The starting design is an antibody Fv modelled against a Tox-URI2 domain-containing protein. Its heavy chain lies across a helix and neighbouring strands of the target, while its light chain meets an acidic loop.

Target sequence, possibly a single domain of the protein: MLRQRSKIRVSLDDKPAEGYSLRDSETGEVQKYGETTRGERRFGTQKRYSKKYMKENKVDYQKEATGTKKEMHEWQHQKIREYKKVNGRRPPKNKNDY

Starting design: VH: QVQLQQPGTDLVKPGASVKLSCKASGYSFTIFVMHWVKQRPGQGLEWIGNINPGRGKTNQNEKFKNKATLTVDKSSSTAYMHLSSLTSEDSAVYYCAILPYPPSYWGQGTTLTVSS VL: DIVMTQSQKFMSTSVGDRVSVTCKASQNSKKKIAWYQQKPGQSPKALIYSASTRRSGVPDRFTGSGSGTDFTLTISDVQSEDLTEYFCEQVKRYRRTFGGGTKLEIK

Structure prediction before any mutation:
Amino acid sequence: MLRQRSKIRVSLDDKPAEGYSLRDSETGEVQKYGETTRGERRFGTQKRYSKKYMKENKVDYQKEATGTKKEMHEWQHQKIREYKKVNGRRPPKNKNDY
Amino acid sequence: QVQLQQPGTDLVKPGASVKLSCKASGYSFTIFVMHWVKQRPGQGLEWIGNINPGRGKTNQNEKFKNKATLTVDKSSSTAYMHLSSLTSEDSAVYYCAILPYPPSYWGQGTTLTVSS
Amino acid sequence: DIVMTQSQKFMSTSVGDRVSVTCKASQNSKKKIAWYQQKPGQSPKALIYSASTRRSGVPDRFTGSGSGTDFTLTISDVQSEDLTEYFCEQVKRYRRTFGGGTKLEIK
């Protein structure tokens, strides 16, 4: 058995992921922190949100971190809590701290 | 506690350039857009521009387009503003600030004096 | 750009008085206005956001009002430490703009 087959059985928590923010297109301020395992399009363009969604919500996607799914989930929670500590409330599009 | 540390003073000659620094602490540097504001003695506040510290994307007041260049160093959590071709009109206090809606946090300001 | 105008550069008042500082936006800014206090030699301190919401720790004597283009900061029961300068700011656009300031002076 080759080392390549053992890599196929990587747990969901070990999958590559990225952490991101959605930021107001006008002000640049954070509207949401998130993470995704969906990867990127050609030339690094994000795959998490449609162009329609981005235009309607007037947000820009900003890649902020990379790591495993587990790491990015923890990163997301940390960012939401840090934002709340400074700003007194969660980012407008984050419904909870977790 | 959120802190934005700026050097208190800088003295430069006309025609020179200067790089003003703003070291952030007490929060994760990439969360908030960093703003720069000019205040001449006895006058009001004039917005110079801002920088998104995660991407380095800037927005600038057209008045300062050829005067100021905004950068960041994420590893040191420091924002920079480079001012070129200095004249007496550039003598002012320069603030860095995070201006999220609703709160704001300001540095103490750097007093820049352009004098022969 | 949204131009912010504070028509009064100086206003005379006394401790215990009620004073109103006005600010006019050149465009409808909804409630996306902040008010700042600046003491000599210090950086600006935010008092009011969203036109009327006091920032935590700001005394009740500071109230903000208005929407659209006309905004007011009212200071009731003026204290000696309030005799300083006040600025409005529009936060609707990424290009922030400030009023020219209003200095409150002792009568």
């Amino acid at each position: 058995m080759l080392r390549q087959r053992s890599k196929i059985r990587v747990s969901l928590d070990d999958k590559p992921a990225e952490g991101y923010s959605l930021r107001d297109s006008e002000t640049g301020e954070v509207q949401k922190y998130g993470e995704t395992t969906r990867g990127e399009r050609r030339f690094g363009t994000q795959k998490r949100y449609s162009k329609k969604y981005m235009k309607e919500n007037k947000v820009d996607y900003q890649k902020e971190a990379t790591g495993t799914k587990k790491e990015m989930h923890e990163w997301q929670h940390q960012k939401i809590r840090e934002y709340k500590k400074v700003n007194g409330r969660r980012p407008p599009k984050n419904k909870n701290d977790y | 506690q959120v802190q934005l540390q700026q050097p208190g003073t800088d003295l430069v000659k006309p025609g020179a350039s200067v790089k003003l620094s703003c070291k952030a602490s007490g929060y994760s540097f990439t969360i908030f857009v960093m703003h720069w504001v000019k205040q001449r003695p006895g006058q009001g506040l004039e917005w110079i521009g801002n920088i998104n510290p995660g991407r380095g994307k800037t927005n600038q007041n057209e008045k300062f387009k050829n005067k100021a260049t905004l950068t960041v160093d994420k590893s040191s959590s420091t924002a920079y503003m480079h001012l070129s071709s200095l004249t007496s009109e550039d003598s002012a206090v320069y603030y860095c600030a995070i201006l999220p809606y609703p709160p704001s946090y300001w540095g103490q300001g750097t007093t820049l004096t352009v004098s022969s | 750009d949204i131009v912010m105008t504070q028509s009064q550069k100086f206003m005379s008042t006394s401790v215990g008085d009620r004073v109103s500082v006005t600010c006019k936006a050149s465009q409808n800014s909804k409630k996306k206005i902040a008010w700042y206090q600046q003491k000599p030699g210090q950086s600006p301190k935010a008092l009011i956001y969203s036109a009327s919401t006091r920032r935590s720790g700001v005394p009740d004597r500071f109230t903000g009002s208005g929407s659209g283009t006309d905004f007011t900061l009212t200071i009731s029961d003026v204290q000696s430490e309030d005799l300083t300068e006040y600025f409005c700011e529009q936060v609707k656009r990424y290009r922030r703009t400030f009023g020219g300031g209003t200095k409150l002076e002792i009568k």

The structures and binding changes all reflect a model's predictions for each variant, not measurements. Binder residues carry H: or L: for the heavy or light chain, target residues have no prefix, and numbering is sequential along each chain.

CDR-H1 sits centrally. H:Ser28 hydrogen-bonds to Lys79, the backbones of H:Thr30 and H:Ile31 bond to Arg23, and H:Ile31 and H:Phe32 together cover Glu82, Tyr83 and Val86 on the helix. CDR-H2 meets Gln62, CDR-H3 reaches Val86 and Asn87, and L:Arg93 forms a salt bridge with Glu26.

## Design 1: H:Tyr27 to Met

The binder is altered by changing H:Tyr27 to Met. Its predicted grip is thereby greatly loosened relative to the parent, the best design so far. The tyrosine, in CDR-H1, only grazes Val86, yet with methionine the complex cannot be placed reliably. So slight a contact does not explain the loss.

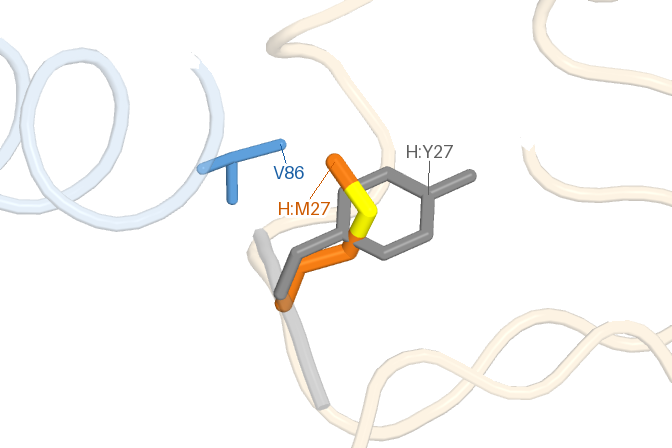
H:Tyr27 to Met beside Val86, with the old side chain gray, the new one orange and the target blue. The close-ups each come from a single predicted structure, whose polar contacts are dashed; some don't hold up in repeat predictions, and the text doesn't count them.

## Design 2: H:Tyr27 to Asp

H:Tyr27 to Asp, when compared with the parent, produces far looser predicted binding. Again no dependable arrangement emerges. Since both a flexible nonpolar chain and a short acid fail, the aromatic ring may support the shape of CDR-H1.

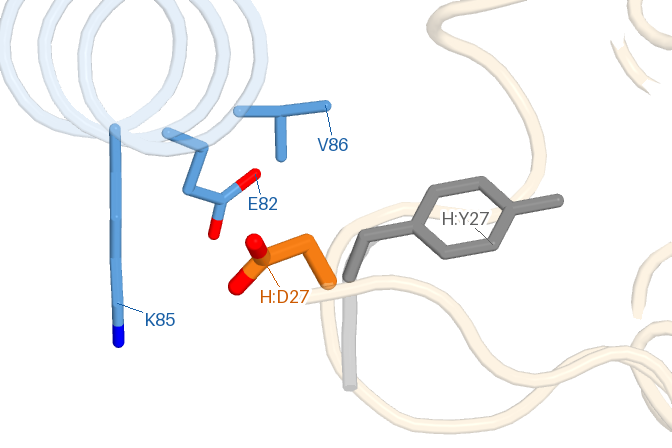
H:Tyr27 to Asp, with Glu82, Lys85 and Val86.

## Design 3: H:Ser28 to Arg

If H:Ser28 to Arg is introduced, the computed verdict is severe impairment. Serine hydrogen-bonds to Lys79, whereas arginine leaves the binding geometry uncertain. The long side chain may not fit where a small hydroxyl sits against the helix.

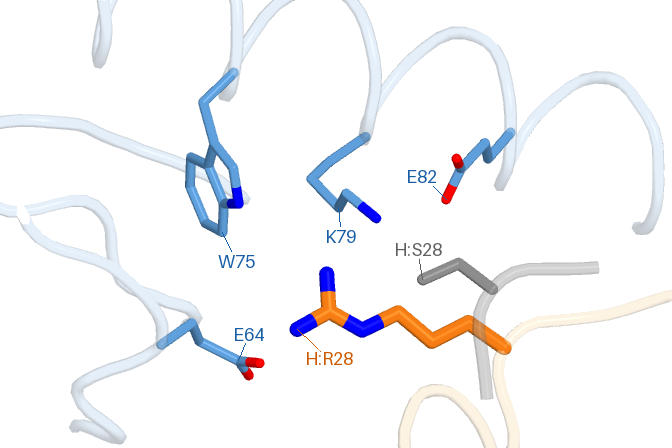
H:Ser28 to Arg, with Glu64, Trp75, Lys79 and Glu82.

## Design 4: H:Gly54 to Val

Changing H:Gly54 to Val tightens the modelled grip, and this design becomes the parent. The CDR-H2 glycine hardly reaches Gln62, while valine rests against it, plausibly filling space beside the target strand. Elsewhere, H:Pro102 gains contact with Arg89.

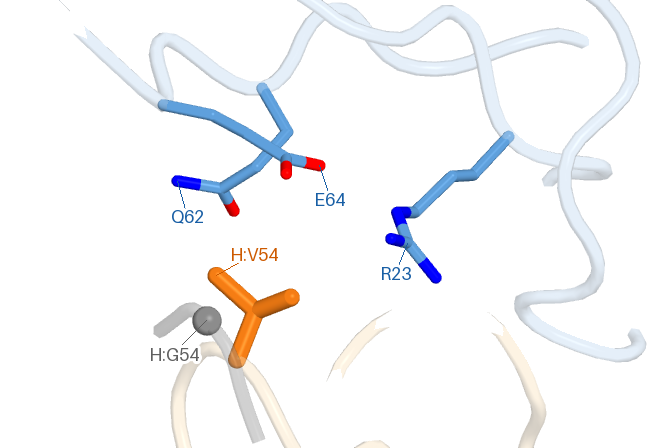
H:Gly54 to Val, with Arg23, Gln62 and Glu64.

## Design 5: H:Val33 to Tyr

H:Val33 to Tyr produces tighter predicted binding than the parent and is carried forward. Valine touches Gly28 and Glu29, and tyrosine only Gly28, so the benefit may arise elsewhere in CDR-H1. H:Tyr27 now leans on Val86, H:Ser28 gains a hydrogen bond to Glu82, and H:Thr30 bonds to Lys79. These gains apparently outweigh the lost contacts of H:Val2 with Val86 and H:Phe32 with Tyr83, and a lost hydrogen bond from H:Arg55 to Gln62.

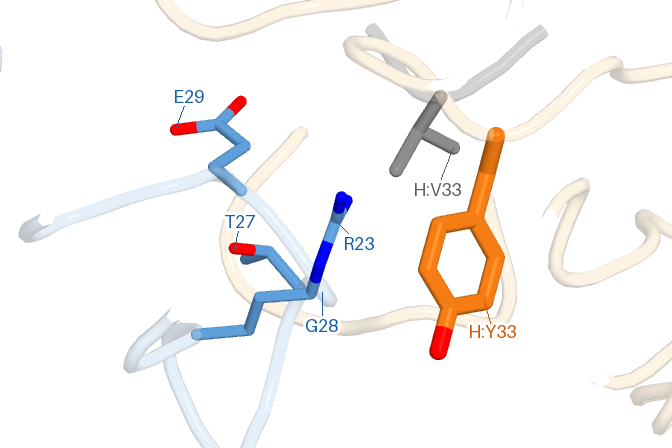
H:Val33 to Tyr, with Arg23, Thr27, Gly28 and Glu29.

## Design 6: H:Ser28 to Leu

If H:Ser28 to Leu is introduced, binding is expected to suffer greatly. Leucine still lies against Glu82, but its hydrocarbon side chain cannot reproduce serine's hydrogen bonds to Lys79 and Glu82. H:Val54 also parts from Gln62.

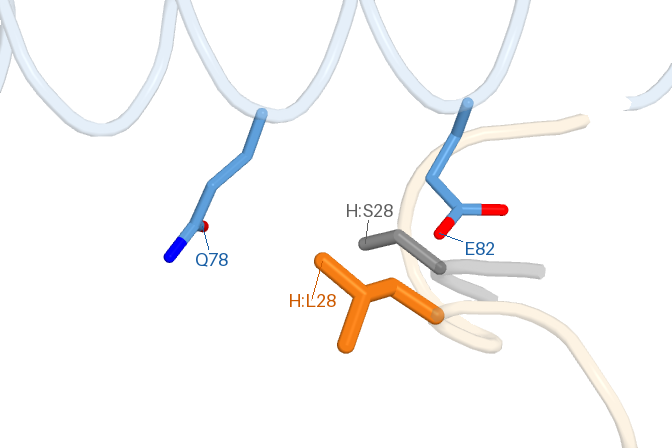
H:Ser28 to Leu near Gln78 and Glu82, with the old binder overlaid on the new pose.

## Design 7: H:Tyr33 to Arg

The parent is altered by changing H:Tyr33 to Arg, and its computed hold weakens sharply. Tyrosine rests on Gly28, but the arginine design has no trustworthy placement. With both valine and tyrosine accommodated, this position seems to prefer an uncharged packing surface, despite the acidic loop nearby.

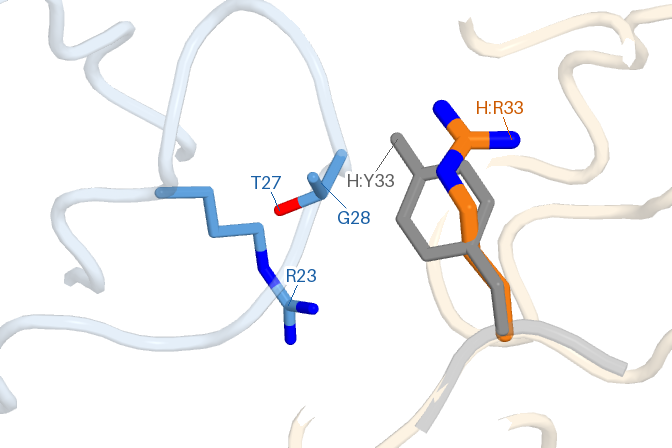
H:Tyr33 to Arg, with Arg23, Thr27 and Gly28.

## Design 8: H:Ser28 to Gln

H:Ser28 to Gln, set against the parent, gives much weaker predicted binding. Glutamine could in principle replace serine's hydrogen bonds to Lys79 and Glu82, yet no well-defined complex results. Polarity alone appears insufficient, and length probably matters too.

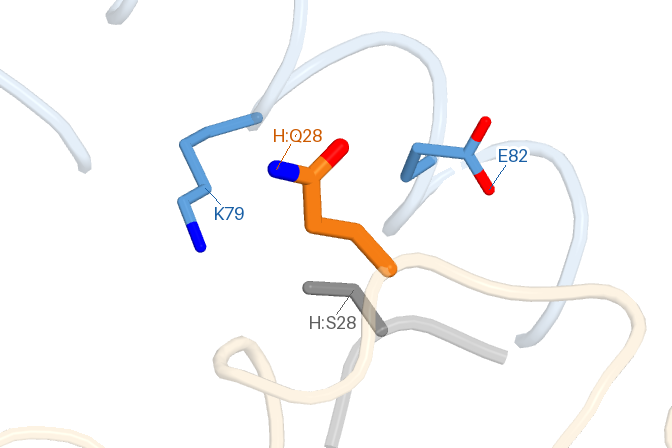
H:Ser28 to Gln, with Lys79 and Glu82.

## Design 9: H:Ser28 to Met

With H:Ser28 to Met, the modelled verdict is a large impairment. Methionine touches Lys79 and Glu82 but hydrogen-bonds to neither, suggesting that packing is a poor substitute here. In the light chain, the L:Arg93 backbone gains a hydrogen bond to Glu26, while L:Arg96 loses a salt bridge with Glu29.

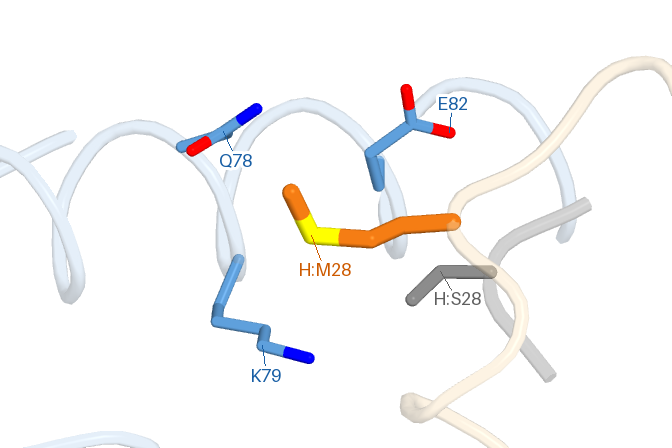
H:Ser28 to Met, with Gln78, Lys79 and Glu82.

## Design 10: L:Tyr94 to Pro

Changing L:Tyr94 to Pro greatly loosens the predicted grip. This CDR-L3 tyrosine lies against Glu26 and Thr27, and its backbone hydrogen-bonds to that of Glu26. Proline keeps only the packing against Glu26. Its ring removes the amide hydrogen and restricts the main chain, either of which could disrupt the backbone pairing.

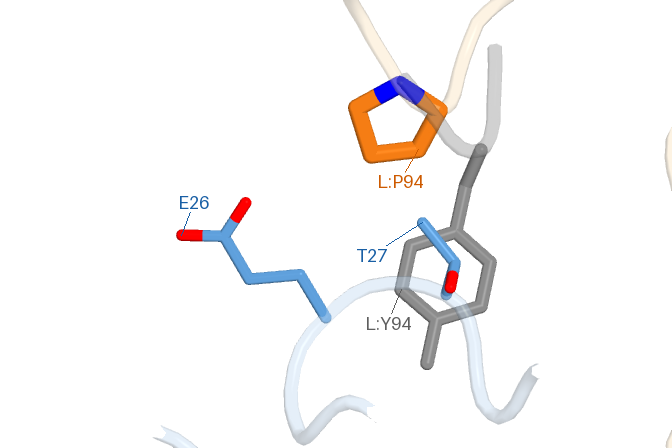
L:Tyr94 to Pro near Glu26 and Thr27, with the old binder overlaid on the new pose.

## Design 11: H:Leu99 to Phe

H:Leu99 to Phe produces far looser computed binding than the parent. Either residue merely brushes Glu29, and the substitution even brings H:Pro100 against Val86 and adds a hydrogen bond from the H:Tyr101 backbone to Asn87. These CDR-H3 contacts do not account for the decline.

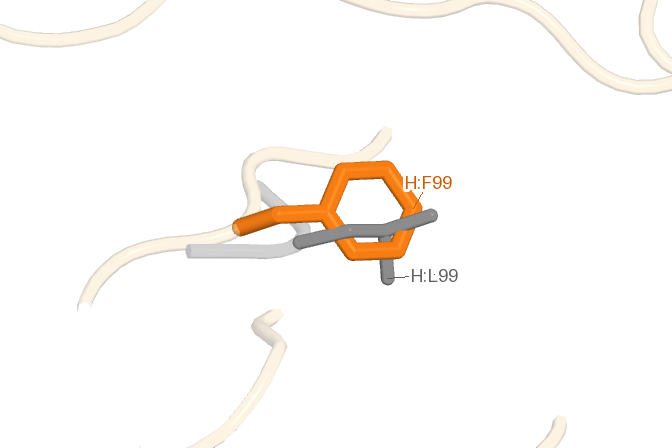
H:Leu99 to Phe, with no target residue near enough to be drawn.

## Design 12: H:Phe32 to His

If H:Phe32 to His is introduced, the prediction is impaired binding. Phenylalanine covers Val86 and Asn87, whereas histidine hydrogen-bonds to Glu29 and Asn87. The salt bridge between L:Arg96 and Glu29 disappears as well. The new polar bonds seem not to repay the loss of that bridge and of the nonpolar cover over Val86.

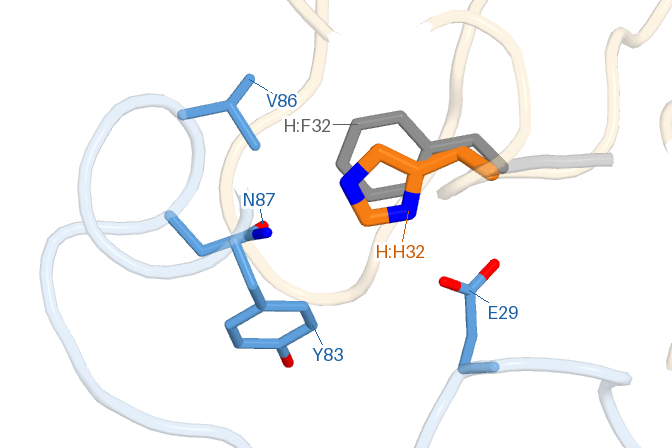
H:Phe32 to His, with Glu29, Tyr83, Val86 and Asn87.

## Design 13: H:Ser28 to Tyr

The binder is altered by changing H:Ser28 to Tyr. Its expected grip is thereby much weakened, and its position on the target becomes uncertain. Tyrosine retains a hydroxyl but carries it beyond a bulky ring, probably too far out to engage Lys79 and Glu82 as serine does.

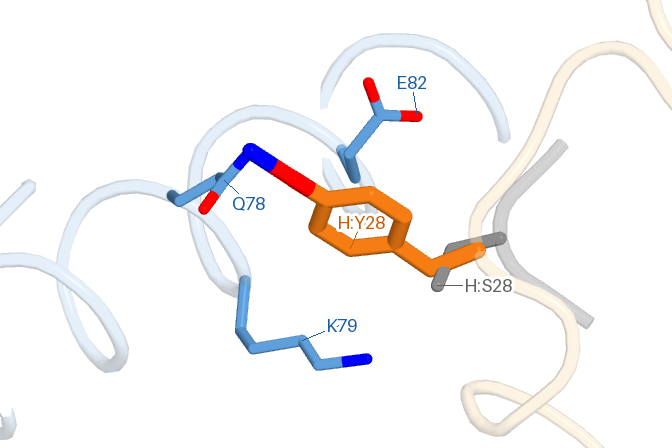
H:Ser28 to Tyr, with Gln78, Lys79 and Glu82.

## Design 14: H:Pro103 to Leu

H:Pro103 to Leu, when compared with the parent, produces tighter modelled binding and is retained. Proline scarcely meets Asn87, while leucine reaches from CDR-H3 onto both Val86 and Asn87, plausibly burying more of the helix end. Elsewhere, H:Tyr101 and L:Lys32 settle against Thr27, and L:Lys32 forms a salt bridge with Asp24. Packing lapses between H:Tyr33 and Gly28, H:Arg55 and Gln62, and L:Tyr94 and Glu26.

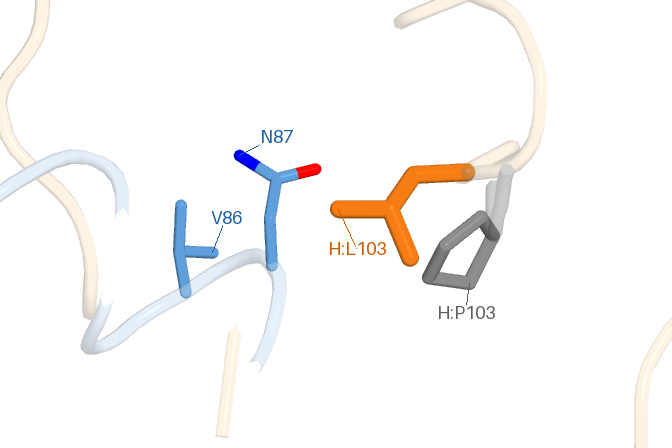
H:Pro103 to Leu, with Val86 and Asn87.

## Design 15: L:Arg93 to Lys

If L:Arg93 to Lys is introduced, predicted binding is about the same, and the parent stands. Arginine hydrogen-bonds to the Ser25 backbone, uses its own backbone to bond to Glu26, and forms a salt bridge with Asp60. Lysine keeps only part of the bonding to Glu26, and L:Lys32 leaves Thr27. The contacts do not explain why this costs so little, though the conserved positive charge may help.

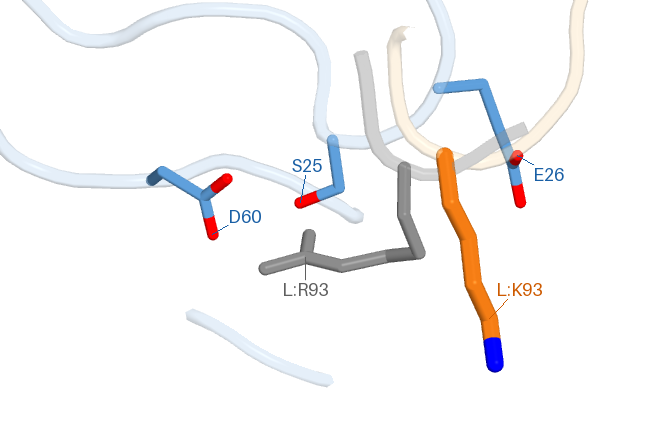
L:Arg93 to Lys, with Ser25, Glu26 and Asp60.

## What the target favors

The best design is design 14, which combines H:Gly54 to Val, H:Val33 to Tyr and H:Pro103 to Leu. It is predicted to bind far better than the start, with a confidently modelled interface.

Final design: VH: QVQLQQPGTDLVKPGASVKLSCKASGYSFTIFYMHWVKQRPGQGLEWIGNINPVRGKTNQNEKFKNKATLTVDKSSSTAYMHLSSLTSEDSAVYYCAILPYPLSYWGQGTTLTVSS VL: DIVMTQSQKFMSTSVGDRVSVTCKASQNSKKKIAWYQQKPGQSPKALIYSASTRRSGVPDRFTGSGSGTDFTLTISDVQSEDLTEYFCEQVKRYRRTFGGGTKLEIK

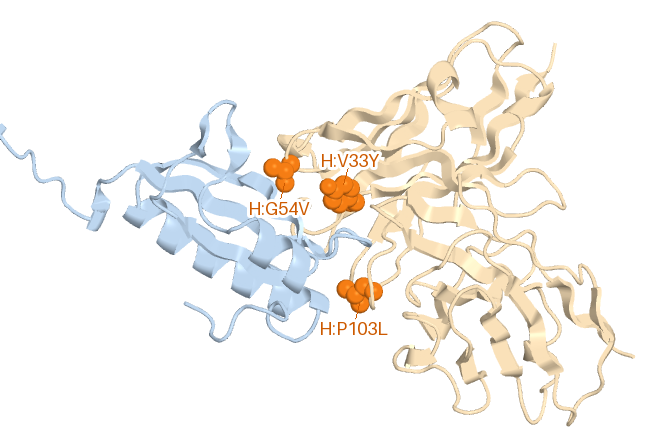
The final complex, with the target pale blue, the binder pale orange and the substituted side chains H:Tyr33, H:Val54 and H:Leu103 as orange spheres.

Along the helix, the predictions favor a small hydrogen-bonding side chain, H:Ser28, facing Lys79 and Glu82, with H:Thr30 also bonding to Lys79. They favor aromatic or aliphatic cover around Val86 from H:Tyr27, H:Phe32 and H:Leu103. On the strands, uncharged packing groups do well, with H:Tyr33 ending up against Arg23 and H:Val54 against Glu64.

The acidic patch is met by positive charges: L:Lys32 at Asp24, L:Lys30 at Glu26 and L:Arg93 at Asp60. Only the last is varied, and lysine serves about equally well there. Beside it, the predictions favor keeping L:Tyr94, whose backbone pairs with that of Glu26.

They disfavor larger residues in place of H:Ser28, loss of the H:Tyr27 ring, histidine for H:Phe32, arginine for H:Tyr33, phenylalanine for H:Leu99 and proline for L:Tyr94.